Engineer: The target is an SH3 domain-containing protein from Sordariales, possibly shown as a single domain. Target sequence: MKLTSTLTLALPLLTFATPLTLNTRDAGTAKTCSINSQAVVNCRAGPSRDYSIVRIAQPQQQLSIQCMLDGEPIDGEKAWGYIPSWDCWLSIRWTDLGCKRALPTCS
The starting design is a nanobody. Its sequence: DVQLVESGGGLVQAGGSLRVSCAASGRTRIIPLMGWFRQAPGKEREFVAAIKIFLGTTYYADSVKGRFTISRDSAKNTVYLQMNSLKPEDTAVYYCAAAVRYGSSPDFSEDDFDYWGQGTQVTVSS

Modelled complex:
């Protein structure tokens, strides 16, 4: 179709695919965690079930979690993870095992 | 329920500073966001500043950015607004507000806030 010229080509069109990771690096060290639950999991405005629900995560959904704070224990797990794209808190009780080990405390 | 009580208002000369406080009581553990609005005579109430309770992220109206600082004492349910370089245009009743829910869009309209204090008067003389 573009017979005409690759000449300028050369401009790597797609180098724009490279803004690729810049914003993720600036966002700090968020980790992708999976929801390990058979039911939906509520993401709330704060780290306890007393806070209103902001979003709902589906079983096996992958979410970018930035850090964690202690809140209401859920089945003995006090840690709640912060999801920046959703601006809400989700109990670490319902994440994969590697999630908690990889997350820092929120500062 | 949640009660909000402002204090610290008063009369101050232009260029001066003043700190207002908002004490929250009752079911304060359901509040992820607190802020300040102000209303000058004959004008609509406008957003001034807000703070997210857990991460401490702050937001400011353009008209006060660089002059006002919102903060929170995490050991108490108290939010402060430090107002520096005050101008006569800052004269208003200042209202504390708290939100139980808020959307992902940070426009901070009045409708996003569920609880309100009765206000404290700040008057800046020339």
């Amino acid at each position: 179709m573009k017979l005409t010229s690759t000449l300028t080509l050369a401009l790597p069109l797609l180098t724009f695919a490279t803004p690729l990771t810049l914003n993720t690096r600036d966002a700090g060290t968020a980790k992708t965690c999976s929801i390990n639950s058979q039911a939906v999991v509520n993401c709330r405005a704060g780290p306890s079930r007393d806070y209103s629900i902001v979003r709902i995560a589906q079983p096996q959904q992958q979410l970018s979690i930035q850090c964690m704070l202690d809140g209401e224990p859920i089945d003995g797990e006090k840690a709640w993870g912060y999801i920046p794209s959703w601006d809400c808190w989700l109990s670490i009780r319902w994440t994969d095992l590697g999630c908690k080990r990889a997350l820092p405390t929120c500062s | 329920d949640v009660q909000l009580v402002e204090s610290g208002g008063g009369l101050v000369q232009a260029g001066g500073s003043l700190r207002v406080s908002c004490a929250a009581s009752g079911r304060t553990r359901i509040i992820p966001l607190m802020g300040w609005f102000r209303q000058a005579p004959g004008k609509e109430r406008e957003f001034v500043a807000a703070i997210k309770i857990f991460l401490g992220t702050t937001y400011y109206a353009d008209s006060v950015k660089g002059r006002f600082t919102i903060s929170r004492d995490s050991a108490k349910n108290t939010v402060y607004l430090q107002m520096n370089s005050l101008k006569p245009e800052d004269t208003a009743v200042y209202y504390c507000a708290a939100a139980v829910r808020y959307g992902s869009s940070p426009d901070f309209s009045e409708d996003d806030f569920d609880y309100w204090g009765q206000g404290t008067q700040v008057t800046v003389s020339s």
Every structure and outcome discussed here is computed, not measured, so experiments could show different binding effects. The first variant carries Phe54Met and Leu55Gly, both in CDR2. Would it outcompete the starting design?

Analyst: No, it would plausibly lose, and by a large predicted margin. In the starting design, Phe54 packs against the target's Gly46, Pro47, Tyr51 and Trp89, while neighbouring Leu55 packs against Tyr82, Trp89 and Cys106. With both changed, the model cannot settle on a placement for either residue. Losing an aromatic ring and a whole hydrophobic side chain together probably strips this patch of its grip, though the pair can't be separated. The starting design remains the working design.

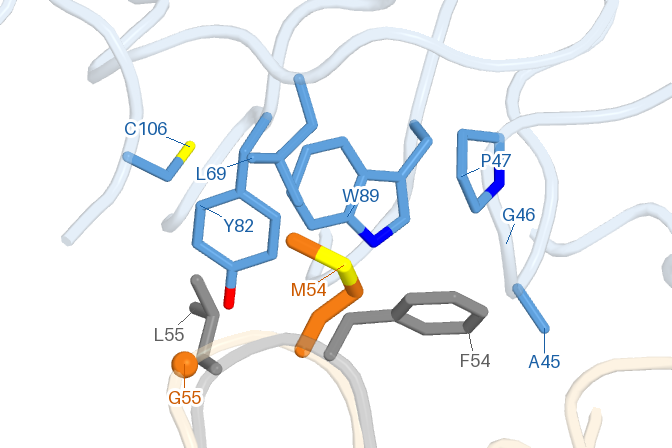
Phe54Met and Leu55Gly laid onto the earlier pose, with the old side chains gray, the new ones orange and the target's residues, including Gly46, Pro47, Tyr82 and Trp89, blue. These views use one predicted model apiece and draw its polar contacts as dashes; some don't hold up in repeat predictions, and the text doesn't count them.

Engineer: Next, two CDR3 mutations: Tyr102Gly and Ser105Phe. How would you characterise the outcome?

Analyst: Improved binding is predicted, so both mutations are carried forward. Tyr102 had packed on the target's Asp87 and hydrogen-bonded to it. Gly102 gives that up for light contact with Ala45, Ser52 and Val54. Residue 105 has no lasting contact before or after. The listed contacts therefore don't explain the gain, and neither mutation can be credited alone.

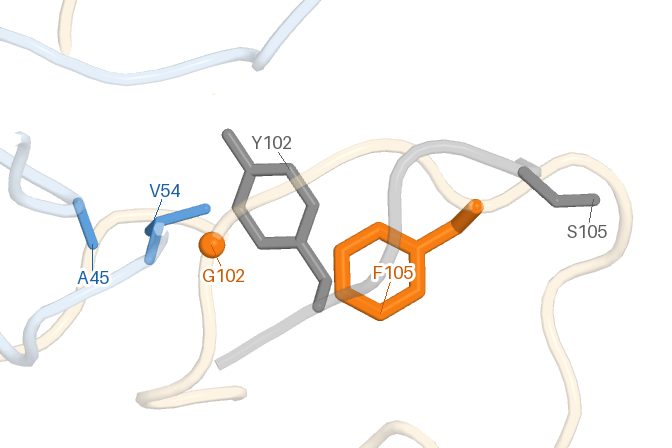
Tyr102Gly and Ser105Phe, with the old binder laid onto the new pose, beside the target's Ala45 and Val54.

Engineer: Back to CDR2, with Leu55His alone. Better binder, worse, or equivalent?

Analyst: Worse binder, by a large predicted margin, so Leu55 stays. Leucine sits against the target's Tyr82, Trp89 and Cys106; the model finds no reliable position for the histidine. A likely reason is polarity: histidine's ring suits this largely hydrophobic spot less well than leucine does.

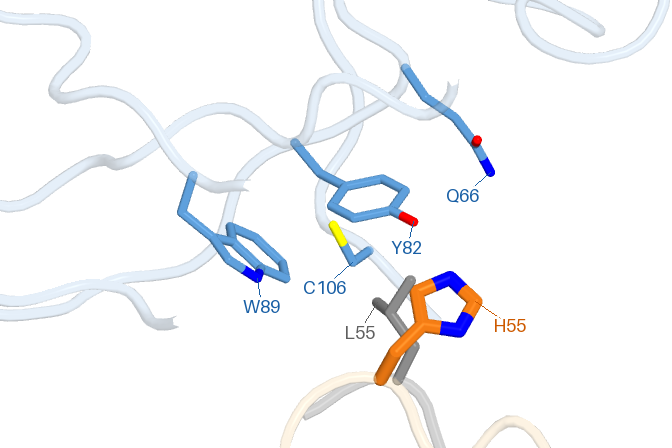
Leu55His laid onto the earlier design's pose, near the target's Gln66, Tyr82, Trp89 and Cys106.

Engineer: Now two neighbours in CDR3, Gly102Ala with Gly103Glu. Would this variant outcompete the working design?

Analyst: Plausibly not; it is predicted to lose. Gly103 lightly touches the target's Val54, Trp86 and Asp87, and Glu103 holds none of them. Ala102 still grazes Ala45 but trades Ser52 and Val54 for Asp87. A negative glutamate near the negative Asp87 is probably unwelcome, although the alanine could also contribute. Both glycines stay.

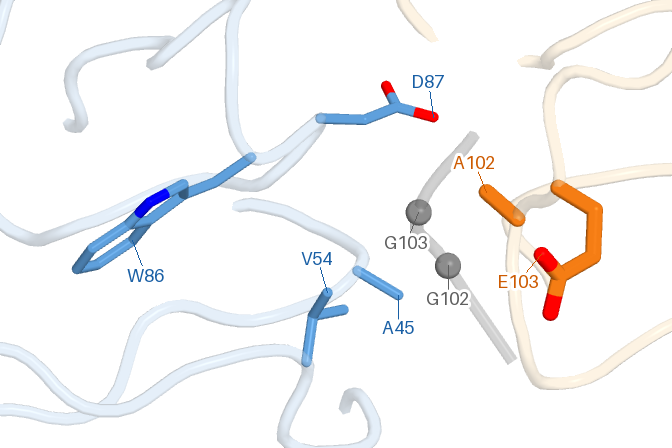
Gly102Ala and Gly103Glu, with the target's Ala45, Val54, Trp86 and Asp87.

Engineer: What about Arg27His in CDR1 together with Gly103Ser in CDR3? Characterise the outcome.

Analyst: Impaired binding, as predicted, and neither mutation is kept. Arg27 had brushed the target's Asp50, and His27 loses that touch. Ser103 keeps only a light contact with Asp87, missing Val54 and Trp86. Either loss might matter, and this variant cannot say which.

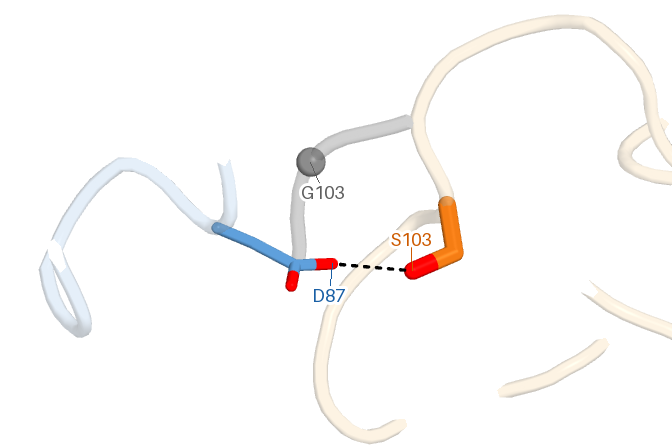
Gly103Ser, with the old binder laid onto the new pose, beside the target's Asp87.

Engineer: Then take Gly103Ser by itself. How do you evaluate it?

Analyst: Worse binder, on the prediction, so Gly103 stays. The contact change is the same: serine grazes Asp87 but no longer reaches Val54 or Trp86. So this mutation is enough to cause a loss without Arg27His. Perhaps even a small added side chain keeps the loop from sitting as closely.

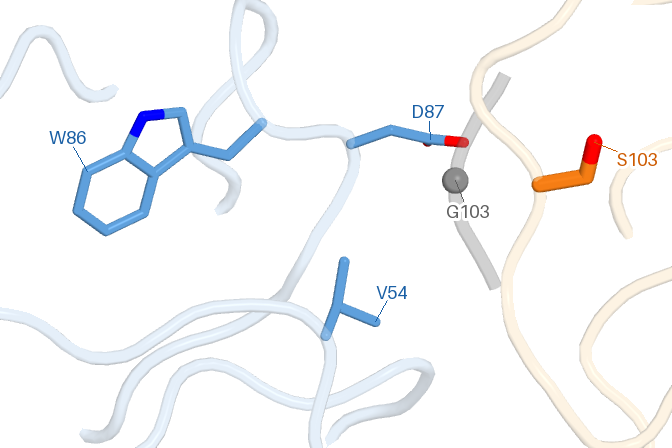
Gly103Ser alone, with the target's Val54, Trp86 and Asp87.

Engineer: Next come Phe54Gly in CDR2 and Gly103Arg in CDR3. Does this pair outcompete the working design?

Analyst: No, it would plausibly lose, with a large predicted drop. In the working design Phe54 packs on the target's Gly46, Pro47, Tyr51, Leu69 and Trp89. Neither Gly54 nor Arg103 can be placed with confidence. Glycine has no side chain to replace the ring, which is a likely cause, but the arginine may add to the damage. Both mutations are dropped.

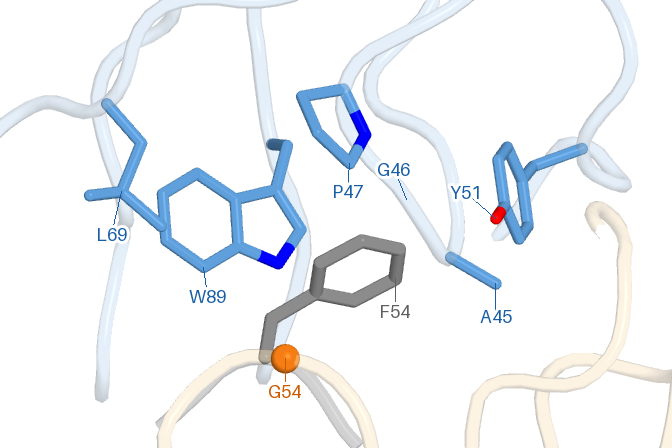
Phe54Gly laid onto the earlier design's pose, among target residues including Gly46, Pro47, Tyr51, Leu69 and Trp89.

Engineer: Consider Ile30Val in CDR1 with Leu55Phe in CDR2. What is the binding outcome?

Analyst: Severely impaired binding is predicted, and the working design is unchanged. Val30 still packs on the target's Asp50. Phe55 keeps Tyr82, Trp89 and Cys106 and even adds Cys67, yet the whole pose shifts. Phenylalanine's larger size may force that shift, so more contact at one residue need not mean a better fit overall.

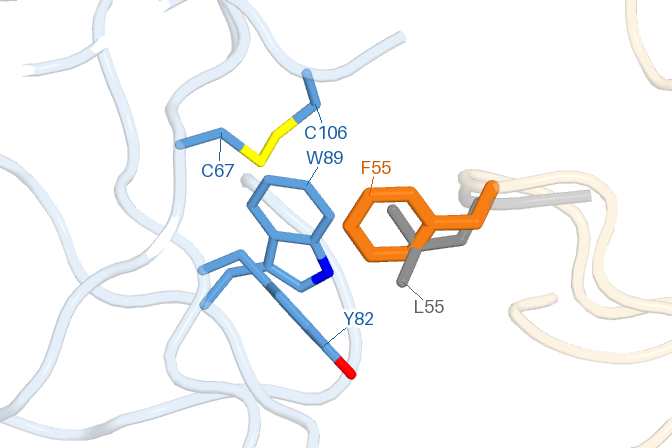
Leu55Phe, with the old binder laid onto the new pose, near the target's Cys67, Tyr82, Trp89 and Cys106.

Engineer: Ile30Val again, now with Gly103Arg. Better, worse or equivalent?

Analyst: Worse binder, by prediction; neither mutation is adopted. Val30 again packs on Asp50. Arg103 touches only the target's Val54, losing Trp86 and Asp87, while Gly102 gains a backbone hydrogen bond to Ser52. Arginine's charge could in principle suit Asp87, but here its bulk may keep the loop from settling there.

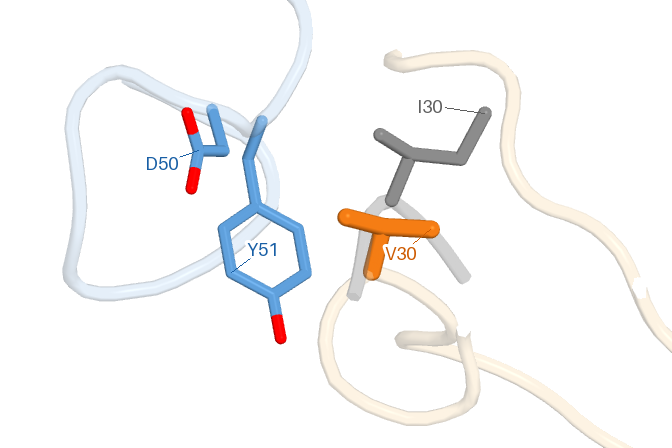
Ile30Val, with the target's Asp50 and Tyr51.

Engineer: In CDR1, Arg29Asn alone. Would it outcompete the working design?

Analyst: Yes, plausibly it would, and the predicted gain makes Asn29 part of the working design. Arg29 offered a backbone hydrogen bond to the target's Tyr51. Asn29 keeps that and adds a hydrogen bond to Asp50. A short, polar side chain appears well suited to this acidic neighbour.

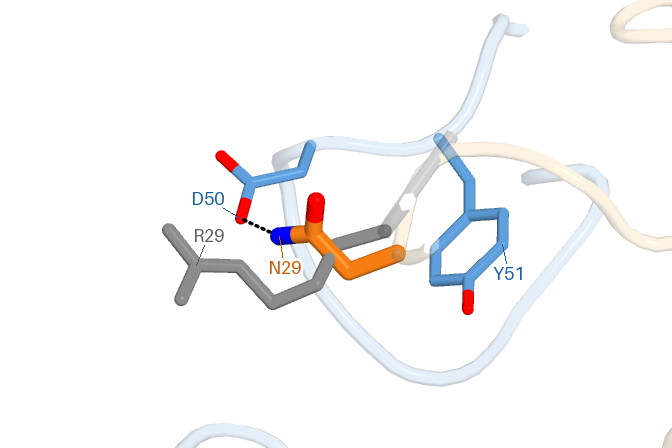
Arg29Asn, beside the target's Asp50 and Tyr51.

Engineer: And Asn29Tyr at the same position?

Analyst: Strongly impaired binding is predicted, so Asn29 stays. Tyr29 keeps the backbone hydrogen bond to Tyr51 but packs on Asp50 instead of hydrogen-bonding to it. Elsewhere, Phe54 loses its contact with the target's Leu69. The bulkier ring may disturb the fit, though these modest changes don't fully account for so large a drop.

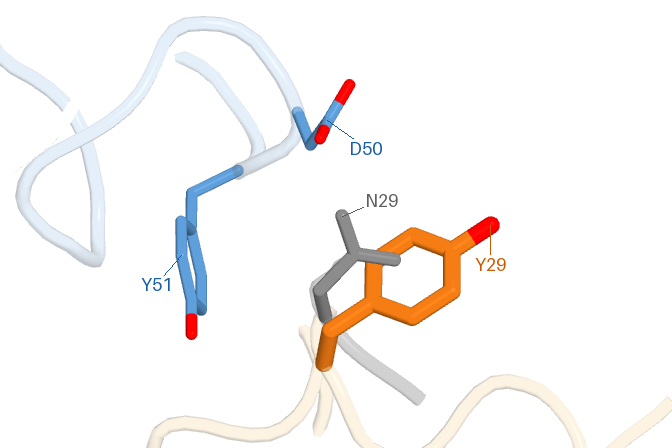
Asn29Tyr, beside the target's Asp50 and Tyr51.

Engineer: Now Ile31Ser in CDR1 and Phe54Tyr in CDR2. How do you evaluate the pair?

Analyst: Worse binder, the model predicts, and both are set aside. Ser31 loses a light touch on the target's Tyr51. Tyr54 gains a hydrogen bond to Tyr51 but loses Gly46. The pose shifts: Thr28 and Ile30 pick up contacts with Tyr51, while Asn29 loses its hydrogen bonds to Asp50 and Tyr51. Those losses may outweigh the gains, but the two mutations can't be told apart.

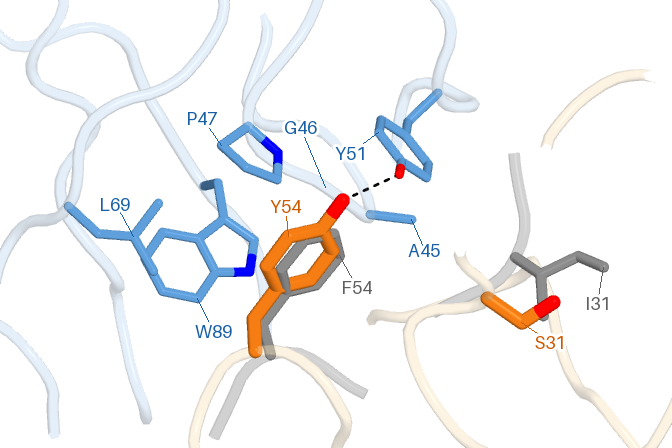
Ile31Ser and Phe54Tyr, with target residues including Gly46, Pro47, Tyr51, Leu69 and Trp89.

Engineer: Ile30Val has only appeared in pairs. Alone, does it outcompete the working design?

Analyst: Plausibly not; the two look evenly matched in the prediction, and Ile30 is retained. Valine packs on the target's Asp50 as isoleucine does, despite a shift in pose. The side chains are both hydrophobic and close in size, which probably explains the tie.

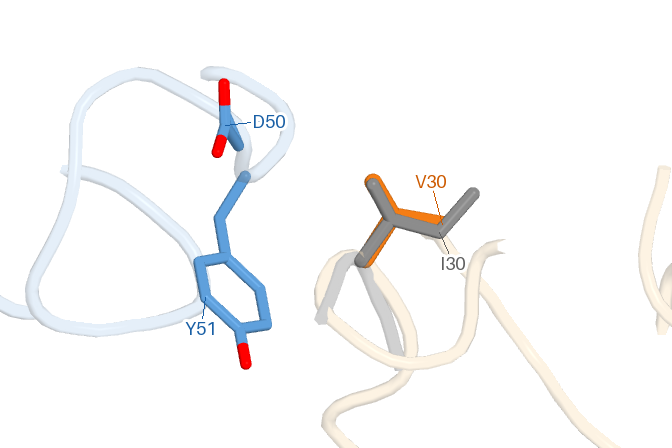
Ile30Val alone, with the target's Asp50 and Tyr51.

Engineer: Then two CDR2 mutations, Phe54Tyr and Leu55Ile. Characterise the outcome.

Analyst: Impaired binding is predicted, so Phe54 and Leu55 remain. Ile55 keeps leucine's contacts with the target's Tyr82, Trp89 and Cys106. Tyr54 again loses Gly46 and gains a hydrogen bond to Tyr51. Placing a polar hydroxyl in a mostly hydrophobic patch may cost more than that bond returns, but isoleucine's different shape could also be to blame.

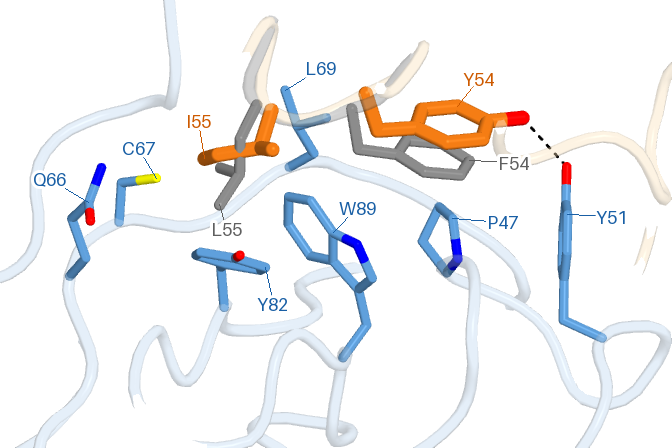
Phe54Tyr and Leu55Ile, with the old binder laid onto the new pose, near target residues including Pro47, Tyr51, Tyr82 and Trp89.

Engineer: Phe54Ile with Thr58Tyr, both in CDR2: better, worse or equivalent?

Analyst: Equivalent, as far as the prediction can tell, and the working design stands. Ile54 keeps Pro47, Tyr51 and Trp89 but loses Gly46 and Leu69. Thr58 had no lasting contact, whereas Tyr58 packs on the target's Asn23, and the pose shifts. The new packing may offset what the smaller residue 54 gives up.

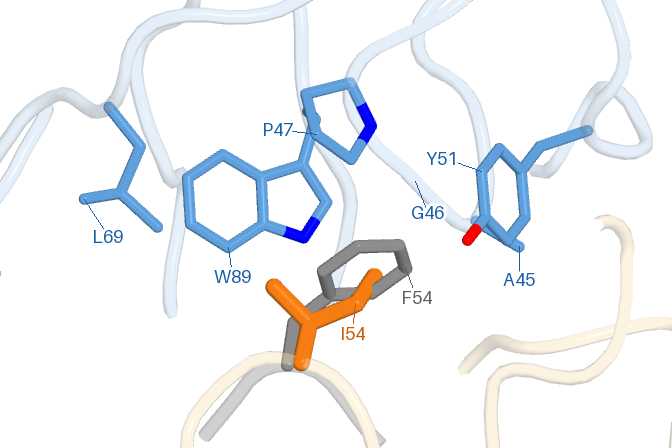
Phe54Ile, with target residues including Gly46, Pro47, Tyr51, Leu69 and Trp89.

Engineer: What of Ile31Val in CDR1 with Leu55Ala in CDR2? Would it outcompete the working design?

Analyst: No, it would plausibly lose by a wide predicted margin, so neither is kept. Val31 brushes the target's Tyr51 just as Ile31 did. Ala55 reaches only Tyr82, losing Trp89 and Cys106, and Phe54 loses Leu69 as the pose shifts. Alanine is probably too small to fill leucine's place, though the pairing leaves some doubt.

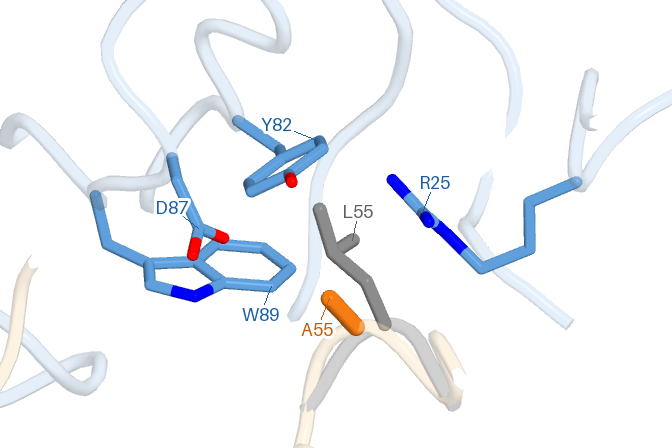
Leu55Ala, with the old binder laid onto the new pose, near the target's Arg25, Tyr82, Asp87 and Trp89.

Engineer: Two more in CDR3: Ser104Arg and Pro106Gly. What is the outcome?

Analyst: Improved binding is predicted, and both enter the working design. Ser104 only grazed the target's Asp87; Arg104 makes a backbone hydrogen bond to it. Gly103 now also hydrogen-bonds to Asp87 through its backbone, Lys52 adds packing there to its salt bridge, and Phe105 packs on Trp86. Residue 106 touches nothing lastingly in either version. The loop may simply settle better against the target, but the credit can't be divided.

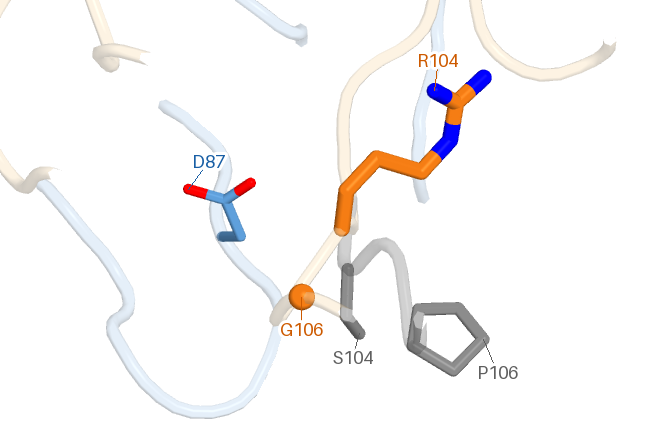
Ser104Arg and Pro106Gly, beside the target's Asp87.

Engineer: Arg101Trp in CDR3, on its own. How do you evaluate it?

Analyst: Worse binder, by prediction, so Arg101 stays. Arginine lightly touches the target's Ala45 and Ser52; tryptophan loses Ala45 but packs more firmly on Ser52. The contacts alone don't explain the loss.

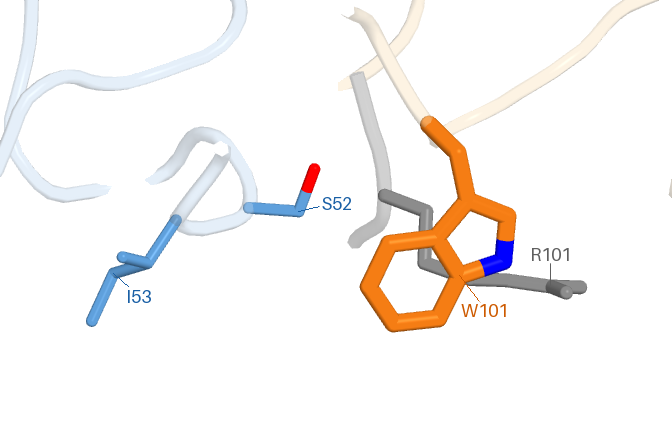
Arg101Trp, with the target's Ser52 and Ile53.

Engineer: Gly103Ser once more, now that the loop around it has changed. Does it outcompete the working design?

Analyst: No, plausibly it would lose again, and Gly103 is kept. Ser103 packs on Asp87 but loses glycine's backbone hydrogen bonds to it, and Arg104 loses its own as well. The added side chain probably disturbs a close backbone approach.

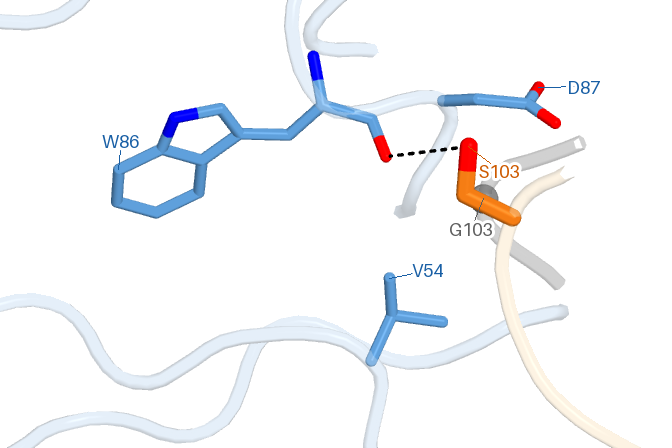
Gly103Ser, with the target's Val54, Trp86 and Asp87.

Engineer: Which design comes out best overall?

Analyst: The one carrying Arg29Asn, Tyr102Gly, Ser104Arg, Ser105Phe and Pro106Gly, predicted to bind far better than the start. Final sequence: DVQLVESGGGLVQAGGSLRVSCAASGRTNIIPLMGWFRQAPGKEREFVAAIKIFLGTTYYADSVKGRFTISRDSAKNTVYLQMNSLKPEDTAVYYCAAAVRGGRFGDFSEDDFDYWGQGTQVTVSS

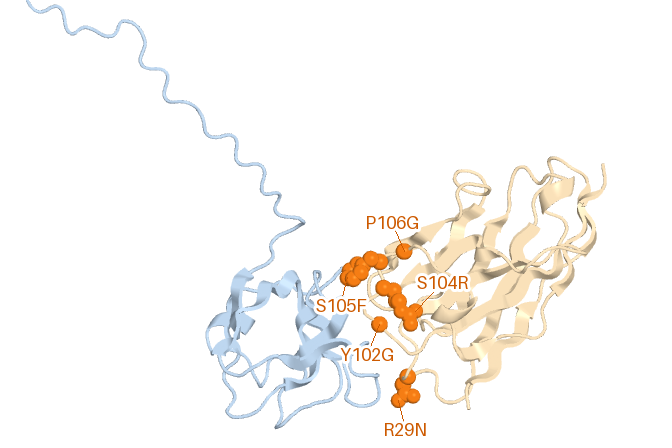
The whole final complex, with the target pale blue, the binder pale orange and the side chains that differ from the start shown as orange spheres.

Engineer: So what does this target want from a binder?

Analyst: The predictions favor a hydrophobic CDR2 tip flanked by polar and charged contacts. At 54, a large hydrophobic side chain fits the patch around Pro47, Tyr51 and Trp89. Phenylalanine is the safest choice; isoleucine held level only alongside Thr58Tyr, and the variants with tyrosine, methionine or glycine all lost, always in pairs. At 55, keep leucine against Tyr82, Trp89 and Cys106. Histidine failed alone, and glycine, alanine, phenylalanine and isoleucine failed in company.

In CDR1, asparagine at 29 suits Asp50 better than arginine or tyrosine, while 30 accepts isoleucine or valine.

In CDR3, keep glycine at 103, where its backbone can meet Asp87. Serine lost there even alone, and glutamate and arginine lost in pairs. Keep Arg101 over tryptophan. Gly102 with Phe105, and Arg104 with Gly106, are favored as pairs, with no verdict on the individual members. Lys52 is untested, but its salt bridge with Asp87 is a sensible contact to preserve.

Above all, avoid shrinking or adding polarity to the CDR2 tip, and avoid side chains at 103.